Q: The target is an HTH rpiR-type domain-containing protein from Mesoplasma: MENFYEKLEYLSKGYVDSAYRNLSSSLLNSIGSGKFLKSKELAEECFVSESTITKFSKFLGFSGYRELLFHLKNDHDAFFALKKNAKNKSFQDLERWVETKENFIEKLSKELVKKEIVVNIFRSYQLTEVAELINMALLNLKIESRVLNHNNLFNGSKKNYNKRNINLIFFSGRDNDTLEMFVKKYEISLNKEDLKHNNFLIISERQKNKIDIKSNTITFTNDHSQFDRSMQIMMLFYNIRNKIQDK

The starting minibinder is: SRLKRLLLRMLRRVLGAQISDEEFDKALKKNNPDFDDDNEDNNLPQLMKALLFFMKRIDKKGKLV

Modelled complex:
């Protein structure tokens, strides 16, 4: 259940199955827009049968399209409510939150300026865009960085050049079991090759005690939307960038 | 630019913004002129400023107000 967003993103950008690619793309757009199609309408849009939609829904871990649609609508409605609260947030609120994270910022900044490092960014699906932004920001600082997901784990392993691995892990909560397993699998791979690593985790309060990853950990503030969490990550790295550039 | 495209994707996917590319470009250029310089990849502070601007201006229907 909680990993179906990663499955949707993977299928929407892959070439594994064109029918599943079309369905995934349409459903991802529906989450953002709030426009959810009935089974027949979705089938017509994606050039598939309604039975294919049922099979797809079961592949994602639901009993059928009705249950899948219920979860998609609830996620959109919850996101919509959090978005209303986000309009009341200020830059000062972000800055105040970051001020409470100075120890995390200092430790991470010290790691990022070391020689022979590679940064691996792991993130929940909802944080895809901010993870891409942070990756670009690190590359612009001449820090080797990449975003890892299930599809490119082995490609990442092939490019480990006896470097220290700095793992940035952004947990949003909906796919935590899958993401935790993925990070642990990668750590096992690093240990097998005697590659050093250090984990820096940002996670929701609700889920911090459910994750068994040894790390330098901070939490998002309660009642944060995925947009607010993205803004907190960006403000955190704005401060890290300033520390690195001031040196 | 990659940062401009990333910003627009974040607005559409995360905030549910229903704004055209033209509306977006006009609002960004008018209200966040520093964002569109030649060093867009180094403009994380300008991206943050732009996101805060749009967060306050995108209503619950996704329209820029």
């Amino acid at each position: 259940m909680e990993n179906f967003y990663e499955k949707l993103e993977y299928l929407s950008k892959g070439y594994v199955d064109s029918a599943y690619r079309n369905l995934s793309s349409s459903l991802l757009n529906s989450i953002g827009s709030g426009k959810f199609l009935k089974s027949k309408e979705l089938a017509e849009e994606c050039f598939v049968s309604e039975s294919t939609i049922t099979k797809f829904s079961k592949f994602l871990g639901f009993s059928g399209y009705r249950e899948l649609l219920f979860h998609l609508k609830n996620d959109h409605d919850a996101f919509f409510a959090l978005k209303k609260n986000a309009k009341n947030k200020s830059f000062q609120d972000l800055e105040r939150w970051v001020e409470t994270k100075e120890n995390f910022i200092e430790k991470l900044s010290k790691e990022l300026v070391k020689k022979e490092i590679v940064v691996n960014i792991f993130r929940s699906y909802q944080l895809t865009e901010v993870a891409e932004l942070i990756n670009m920001a690190l590359l612009n600082l001449k820090i080797e960085s990449r975003v890892l997901n299930h599809n490119n784990l082995f490609n990442g392993s092939k490019k480990n050049y006896n470097k220290r691995n700095i793992n940035l892990i952004f947990f949003s909560g909906r796919d935590n079991d899958t993401l935790e397993m993925f990070v642990k699998k990668y750590e096992i791979s690093l240990n097998k090759e005697d590659l050093k690593h250090n984990n820096f985790l940002i996670i929701s309060e609700r889920q911090k005690n459910k994750i068994d990853i040894k790390s330098n950990t901070i939490t998002f503030t309660n009642d944060h939307s995925q947009f607010d969490r993205s803004m907190q990550i960006m403000m955190l790295f704005y401060n890290i960038r300033n520390k690195i550039q001031d040196k | 630019s990659r940062l401009k495209r990333l910003l627009l994707r974040m607005l559409r996917r995360v905030l549910g913004a229903q704004i055209s590319d033209e509306e977006f470009d006009k609002a960004l250029k008018k209200n966040n002129p520093d964002f569109d310089d030649d060093n867009e990849d180094n403009n994380l502070p300008q991206l943050m400023k732009a996101l805060l601007f749009f967060m306050k201006r995108i209503d619950k229907k996704g329209k820029l107000v």

A: Every effect described here rests on how a model rates the interface of a predicted structure, so structures and outcomes alike are computed, not measured.

Q: What does Leu6Met + Asp59Pro do to the binder?

A: Leu6 lies in helix 1 and Asp59 in a loop; their contacts are unknown because the starting design cannot be placed reliably on the target. The predicted effect is negative. The variant's placement is also uncertain, so contacts offer no explanation. The start remains the parent, the design that further mutations build on.

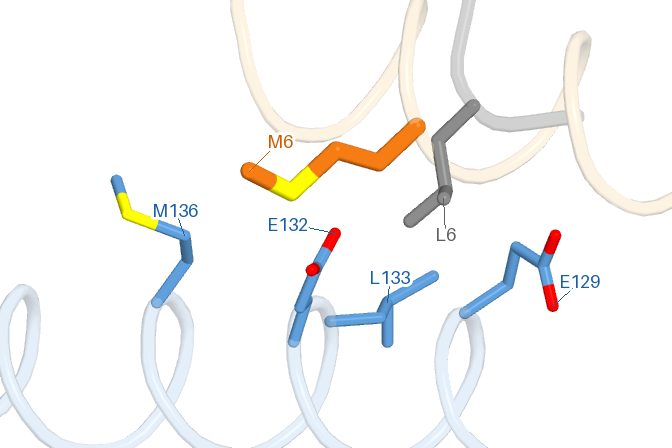
Leu6Met is shown with the old side chain gray, the new one orange, and target Glu129, Glu132, Leu133 and Met136 blue. Only one of the repeated predictions is pictured each time, with dashes for its possible hydrogen bonds; only those that persist from model to model count as bonds in the text.

Q: What about Leu47Phe, in helix 3?

A: Leu47 likewise has no dependable contacts. This step is computed to be strongly favorable and becomes the parent. The binder now takes a defined position, with Phe47 against target Leu133 and Met234. The larger ring probably fills this hydrophobic patch better than leucine.

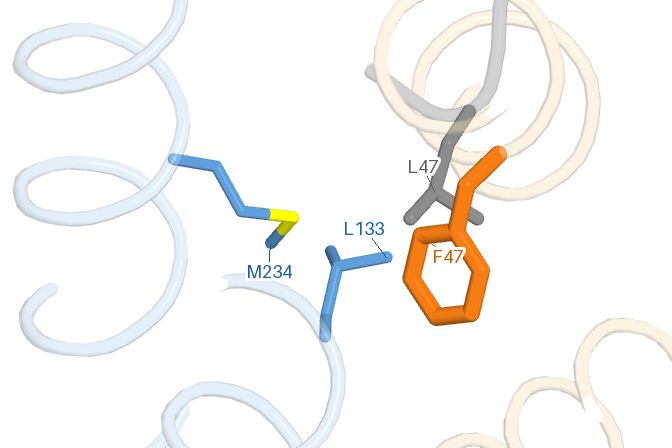
Leu47Phe appears with target Leu133 and Met234.

Q: How does Met10Val fare?

A: Met10, in helix 1, rests on target Glu129, Val130 and Met234. The predicted effect is strongly negative, so methionine stays. Valine reaches only Glu129, suggesting that it is too short. Binder Asn43 gains contact with target Asn140, but Arg9 loses its salt bridge to target Glu129, and Leu15 its backbone hydrogen bond to target Lys83.

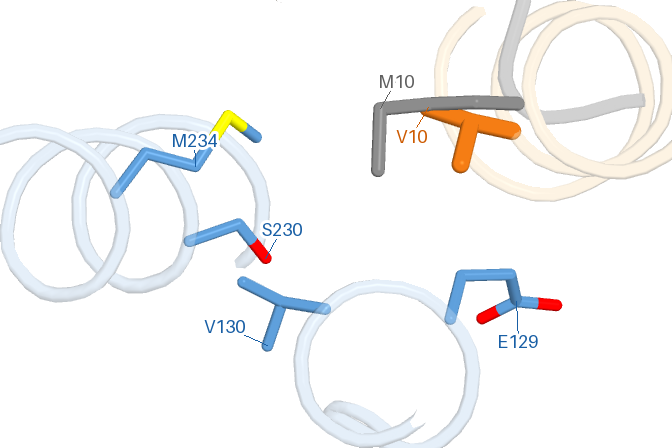
Met10Val appears with target Glu129, Val130, Ser230 and Met234.

Q: And Asn43Ile?

A: Asn43, in helix 3, only grazes target Met136 and Asn140. The mutation is computed to be favorable and is kept. Isoleucine settles against both residues, and its added nonpolar surface plausibly outweighs the contact that binder Leu44 loses with target Tyr238.

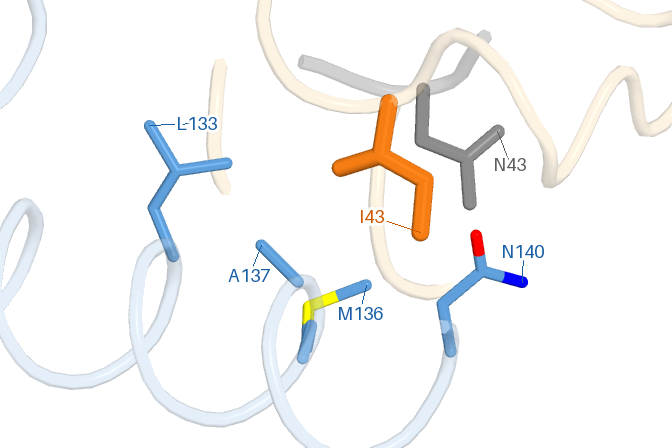
Asn43Ile is drawn with target Leu133, Met136, Ala137 and Asn140.

Q: What happens with Arg13Phe + Lys60Glu?

A: Arg13, in helix 1, lies against target Tyr5 and Glu129, forms a salt bridge with that glutamate, and hydrogen-bonds to the backbone of target Tyr125 and Gln126. Lys60, in a loop, brushes target Lys83 and Lys87. The pair is computed to be strongly unfavorable and is dropped. Phe13 sits instead on target Leu28, Asn29 and Gly32, Glu60 skims target Phe80 and Lys87, and binder Arg9 nears the like-charged target Lys13. Losing arginine's polar bonds is a likely cause, though neither mutation is isolated.

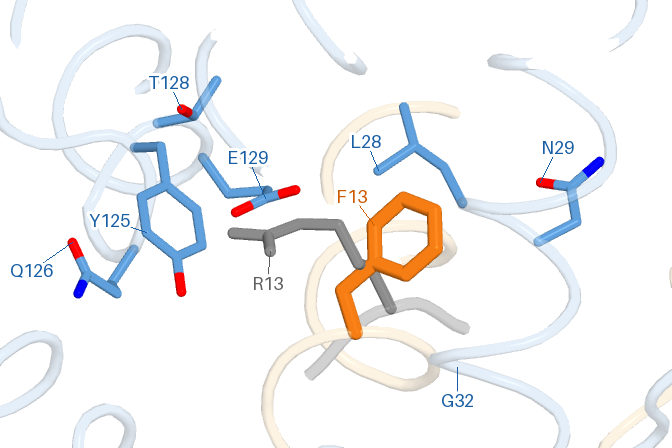
Arg13Phe is drawn with target Leu28, Asn29, Gly32 and Glu129.

Q: What about Met10Glu + Gly16Glu?

A: Met10 touches target Glu129 and Met234 in this parent, while loop residue Gly16 just reaches target Phe79. The predicted effect is strongly negative, and the parent stands. The variant has no reliable placement. A carboxylate beside target Glu129 could be repelled, but replacing the flexible glycine may also matter.

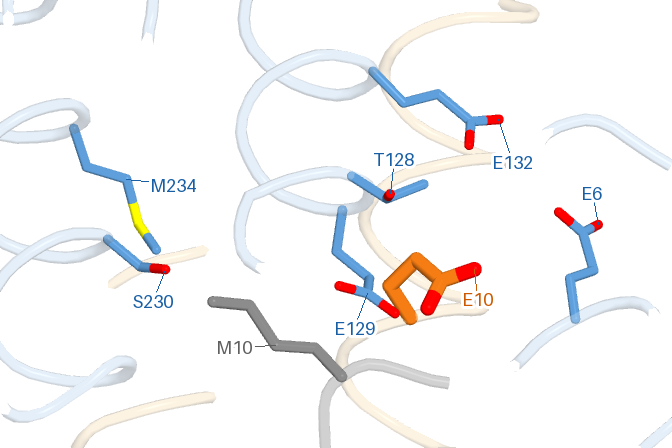
Met10Glu is overlaid on the parent's pose, with target Glu129, Glu132 and Met234.

Q: And Arg2Val + Leu44Met?

A: Arg2, in helix 1, contacts target Met136; Leu44, in helix 3, sits on target Leu133, Ala137 and Phe237. This step is computed to be strongly unfavorable and is set aside. Val2 still touches Met136, and Met44 keeps leucine's partners while adding target Met234, Tyr238 and Arg241. The contacts do not explain the result.

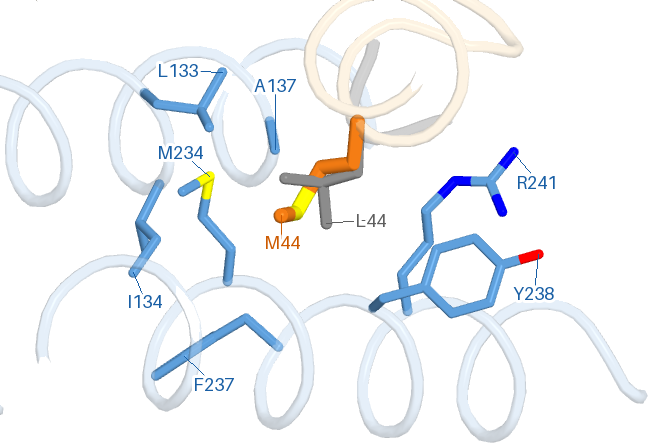
Leu44Met appears with target Leu133, Ala137, Phe237 and Tyr238.

Q: What does Arg13Glu + Glu40Leu do?

A: Arg13 has its salt bridge and hydrogen bonds, while Glu40, in a loop, leans on target Asn140 and bonds to it through the backbone. The predicted effect is strongly negative, so neither is kept. Glu13 scarcely meets target Glu129, and Leu40 retains only the backbone bond. Charge reversal at position 13 probably contributes, turning attraction into repulsion.

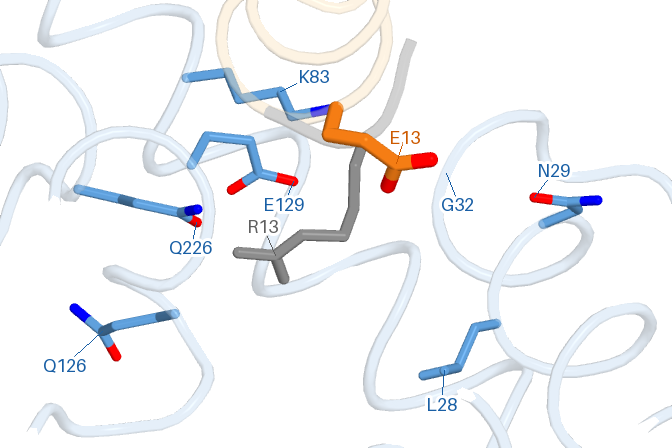
Arg13Glu is shown with target Gln126, Glu129 and Gln226.

Q: How about Met48Ile?

A: Met48, in helix 3, lies on target Met234, Met235 and Tyr238. The mutation is computed to be about neutral, and the parent stays. Isoleucine keeps Met234 and Tyr238, which may be enough, although binder Glu40 loses its backbone bond to target Asn140.

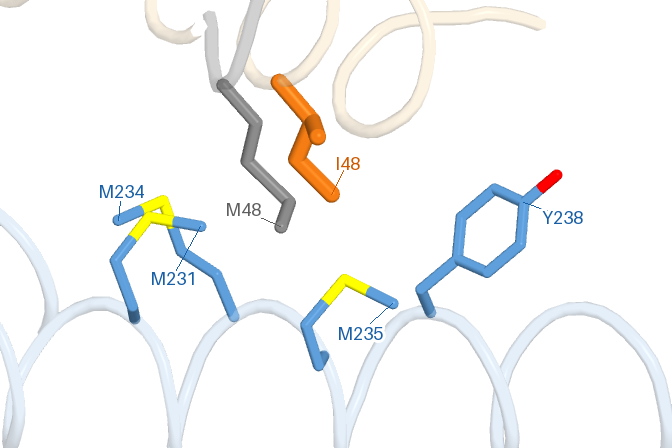
Met48Ile is shown with target Met231, Met234, Met235 and Tyr238.

Q: What comes of Arg13Asp + Leu44Ser?

A: Arg13 pairs with target Glu129, and Leu44 covers target Leu133, Ala137 and Phe237. The combination is computed to be strongly unfavorable and is discarded. The binder's position becomes uncertain. Either an acid facing an acid or a small polar residue on a hydrophobic patch could be responsible.

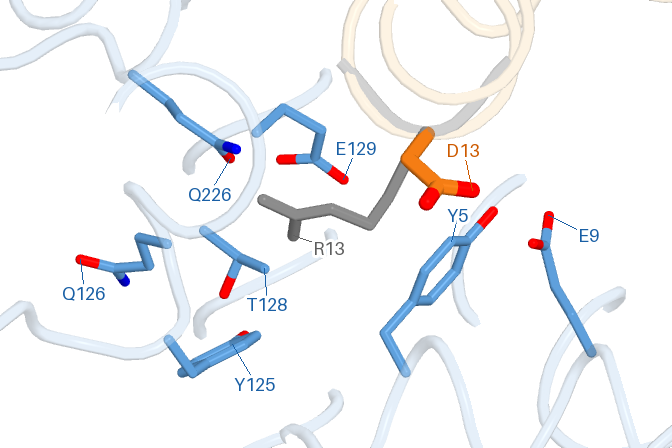
Arg13Asp is overlaid on the parent's pose, with target Tyr5, Tyr125, Gln126 and Glu129.

Q: And Arg13Tyr + Lys61Ile?

A: Arg13 bonds to target Tyr125, Gln126 and Glu129, whereas loop residue Lys61 has no consistent partner. The predicted effect is strongly negative, leaving the parent unchanged. Tyr13 rests on target Tyr5 and Leu28, and Ile61 grazes target Phe79 and Lys83. Binder Arg12 gains a salt bridge to target Glu9, apparently too little to replace the bonds of Arg13.

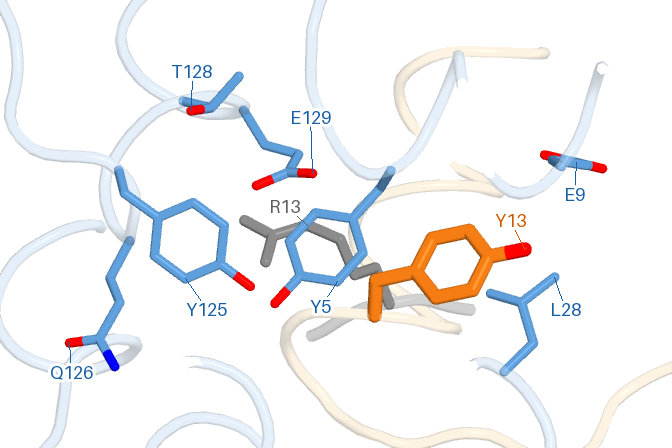
Arg13Tyr appears with target Tyr5, Glu9, Leu28 and Glu129.

Q: What about Gly16Val + Leu44Tyr?

A: Gly16 lightly touches target Phe79, and Leu44 occupies its patch on target Leu133, Ala137 and Phe237. This step is computed to be strongly unfavorable and is not kept. No dependable arrangement emerges. Tyrosine may crowd the patch, or valine may strain the loop.

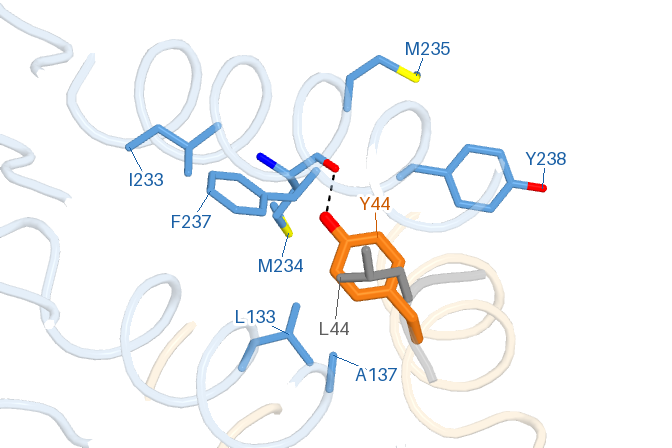
Leu44Tyr is drawn with target Leu133, Ala137, Phe237 and Tyr238.

Q: How does Met10Phe + Leu51Ala fare?

A: Met10 contacts target Glu129 and Met234; Leu51, in helix 3, contacts target Phe227 and Met234. The predicted effect is strongly positive, and both enter the parent. Phe10 spans target Glu129, Val130, Phe227, Ser230 and Met234, while Ala51 meets target Phe227 and Met231. Alanine may make room for the ring, though the credit cannot be divided.

Elsewhere, binder Arg9, Arg13 and Leu15 gain packing against target Glu129, Gln126 and Lys83, respectively. Binder Leu3, Ile43 and Pro45 lose theirs against target Met136, Asn140 and Arg241.

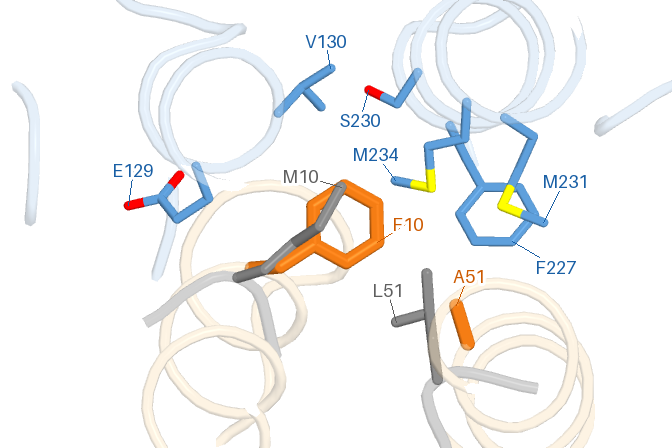
Met10Phe + Leu51Ala is drawn with target Val130, Phe227, Met231 and Met234.

Q: What does Leu44Ile do?

A: Leu44 now touches target Leu133, Ala137, Phe237 and Tyr238. The predicted effect is negligible, so leucine stays. Isoleucine keeps those partners and adds target Met234, while binder Met48 loses target Tyr238. An aliphatic side chain of the same size seems to serve equally well.

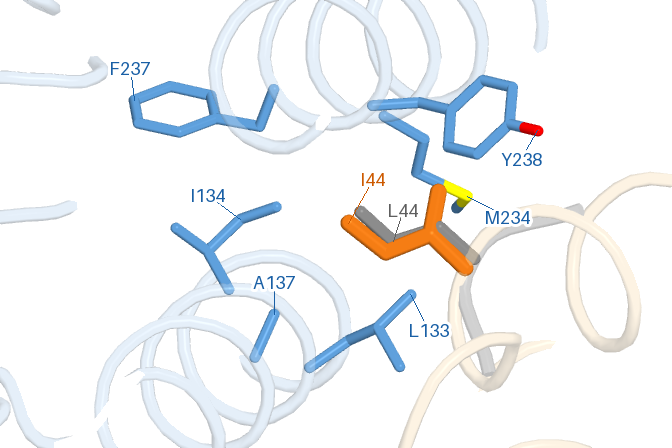
Leu44Ile appears with target Leu133, Met234, Phe237 and Tyr238.

Q: And Arg13Leu + Asn42Glu?

A: Arg13 lies along target Tyr125, Gln126 and Glu129, with a hydrogen bond to the tyrosine and a salt bridge to the glutamate. Asn42, in a loop, hydrogen-bonds to target Arg241. The pair is computed to be unfavorable and is dropped. Glu42 forms a salt bridge with Arg241, but Leu13 hardly reaches Glu129. Binder Phe10 and Lys60 also lose target Val130 and Phe80, respectively. The new bridge presumably cannot offset these losses.

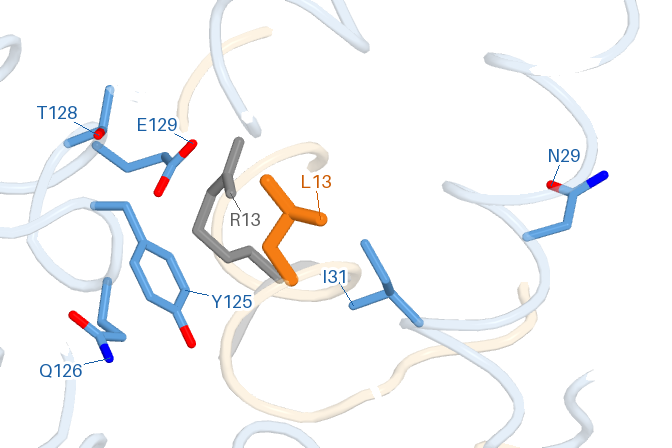
Arg13Leu is shown with target Tyr125, Gln126 and Glu129.

Q: What happens with Pro45Lys + Leu52Met?

A: Both are in helix 3, Pro45 against target Tyr238 and Leu52 against target Lys89, Ser90, Phe91, Phe227 and Met231. The step is computed to be roughly neutral and is not carried forward. Lys45 keeps Tyr238, while Met52 gives up both phenylalanines. These positions appear somewhat tolerant, unless opposing effects cancel.

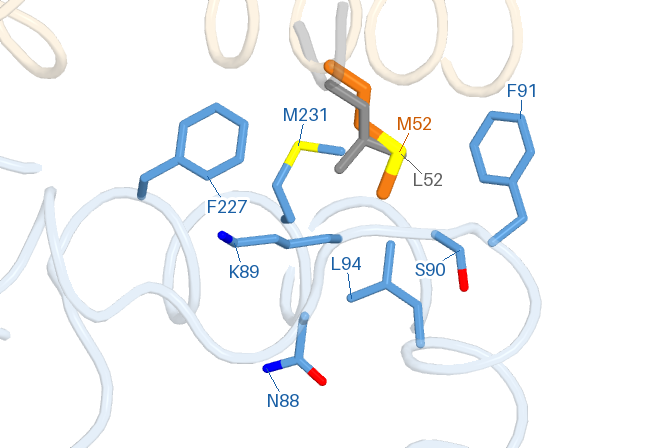
Leu52Met is shown with target Lys89, Phe91, Phe227 and Met231.

Q: How about Val14Leu?

A: Val14, in helix 1, rests on target Gln226 and Phe227. The predicted effect is about neutral, and valine remains. Leucine touches the same pair, while binder Phe10, Arg13 and Leu52 lose packing against target Val130, Gln126 and Phe227, respectively. The extra bulk seems to add nothing.

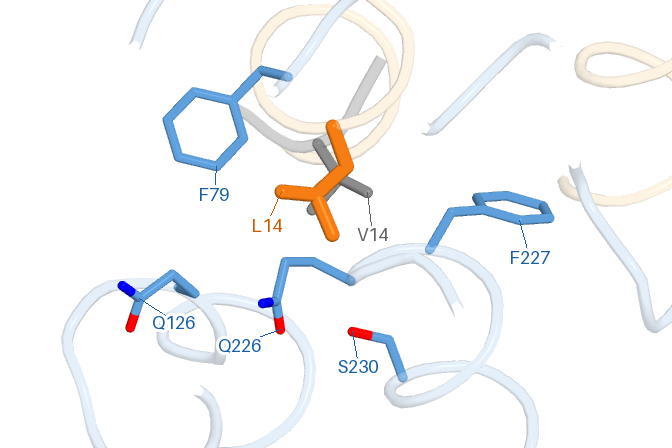
Val14Leu appears with target Gln226, Phe227 and Ser230.

Q: Which design comes out best overall?

A: The one carrying Met10Phe + Asn43Ile + Leu47Phe + Leu51Ala is computed to be far more favorable than the start, with a confidently predicted interface. Its sequence is: SRLKRLLLRFLRRVLGAQISDEEFDKALKKNNPDFDDDNEDNILPQFMKAALFFMKRIDKKGKLV

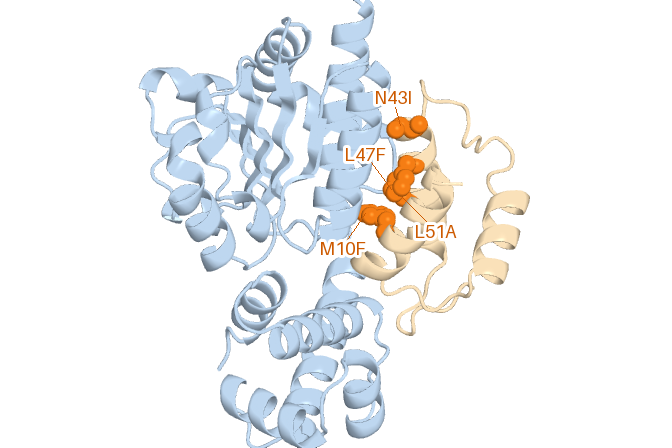
The whole complex shows the target in pale blue, the binder in pale orange, and side chains that differ from the start as orange spheres.

Q: What does this target want from a binder?

A: The predictions favor hydrophobic coverage of the target helices bearing Leu133, Phe227 and Met234. On the binder, that means phenylalanine at 47, a nonpolar residue such as isoleucine at 43, and phenylalanine at 10 together with alanine at 51. Leucine or isoleucine suits 44, and methionine or isoleucine suits 48.

Beside that core, they favor binder Arg13 facing target Glu129, joined by Arg9, which bridges to target Glu129 and Glu132. The binder loop at 40 to 42 adds hydrogen bonds to target Asn140 and Arg241.

They disfavor shrinking position 10 to valine. They also argue against replacing Arg13 or Gly16, placing an acid at 10, or putting methionine, serine or tyrosine at 44, although those warnings all rest on paired mutations.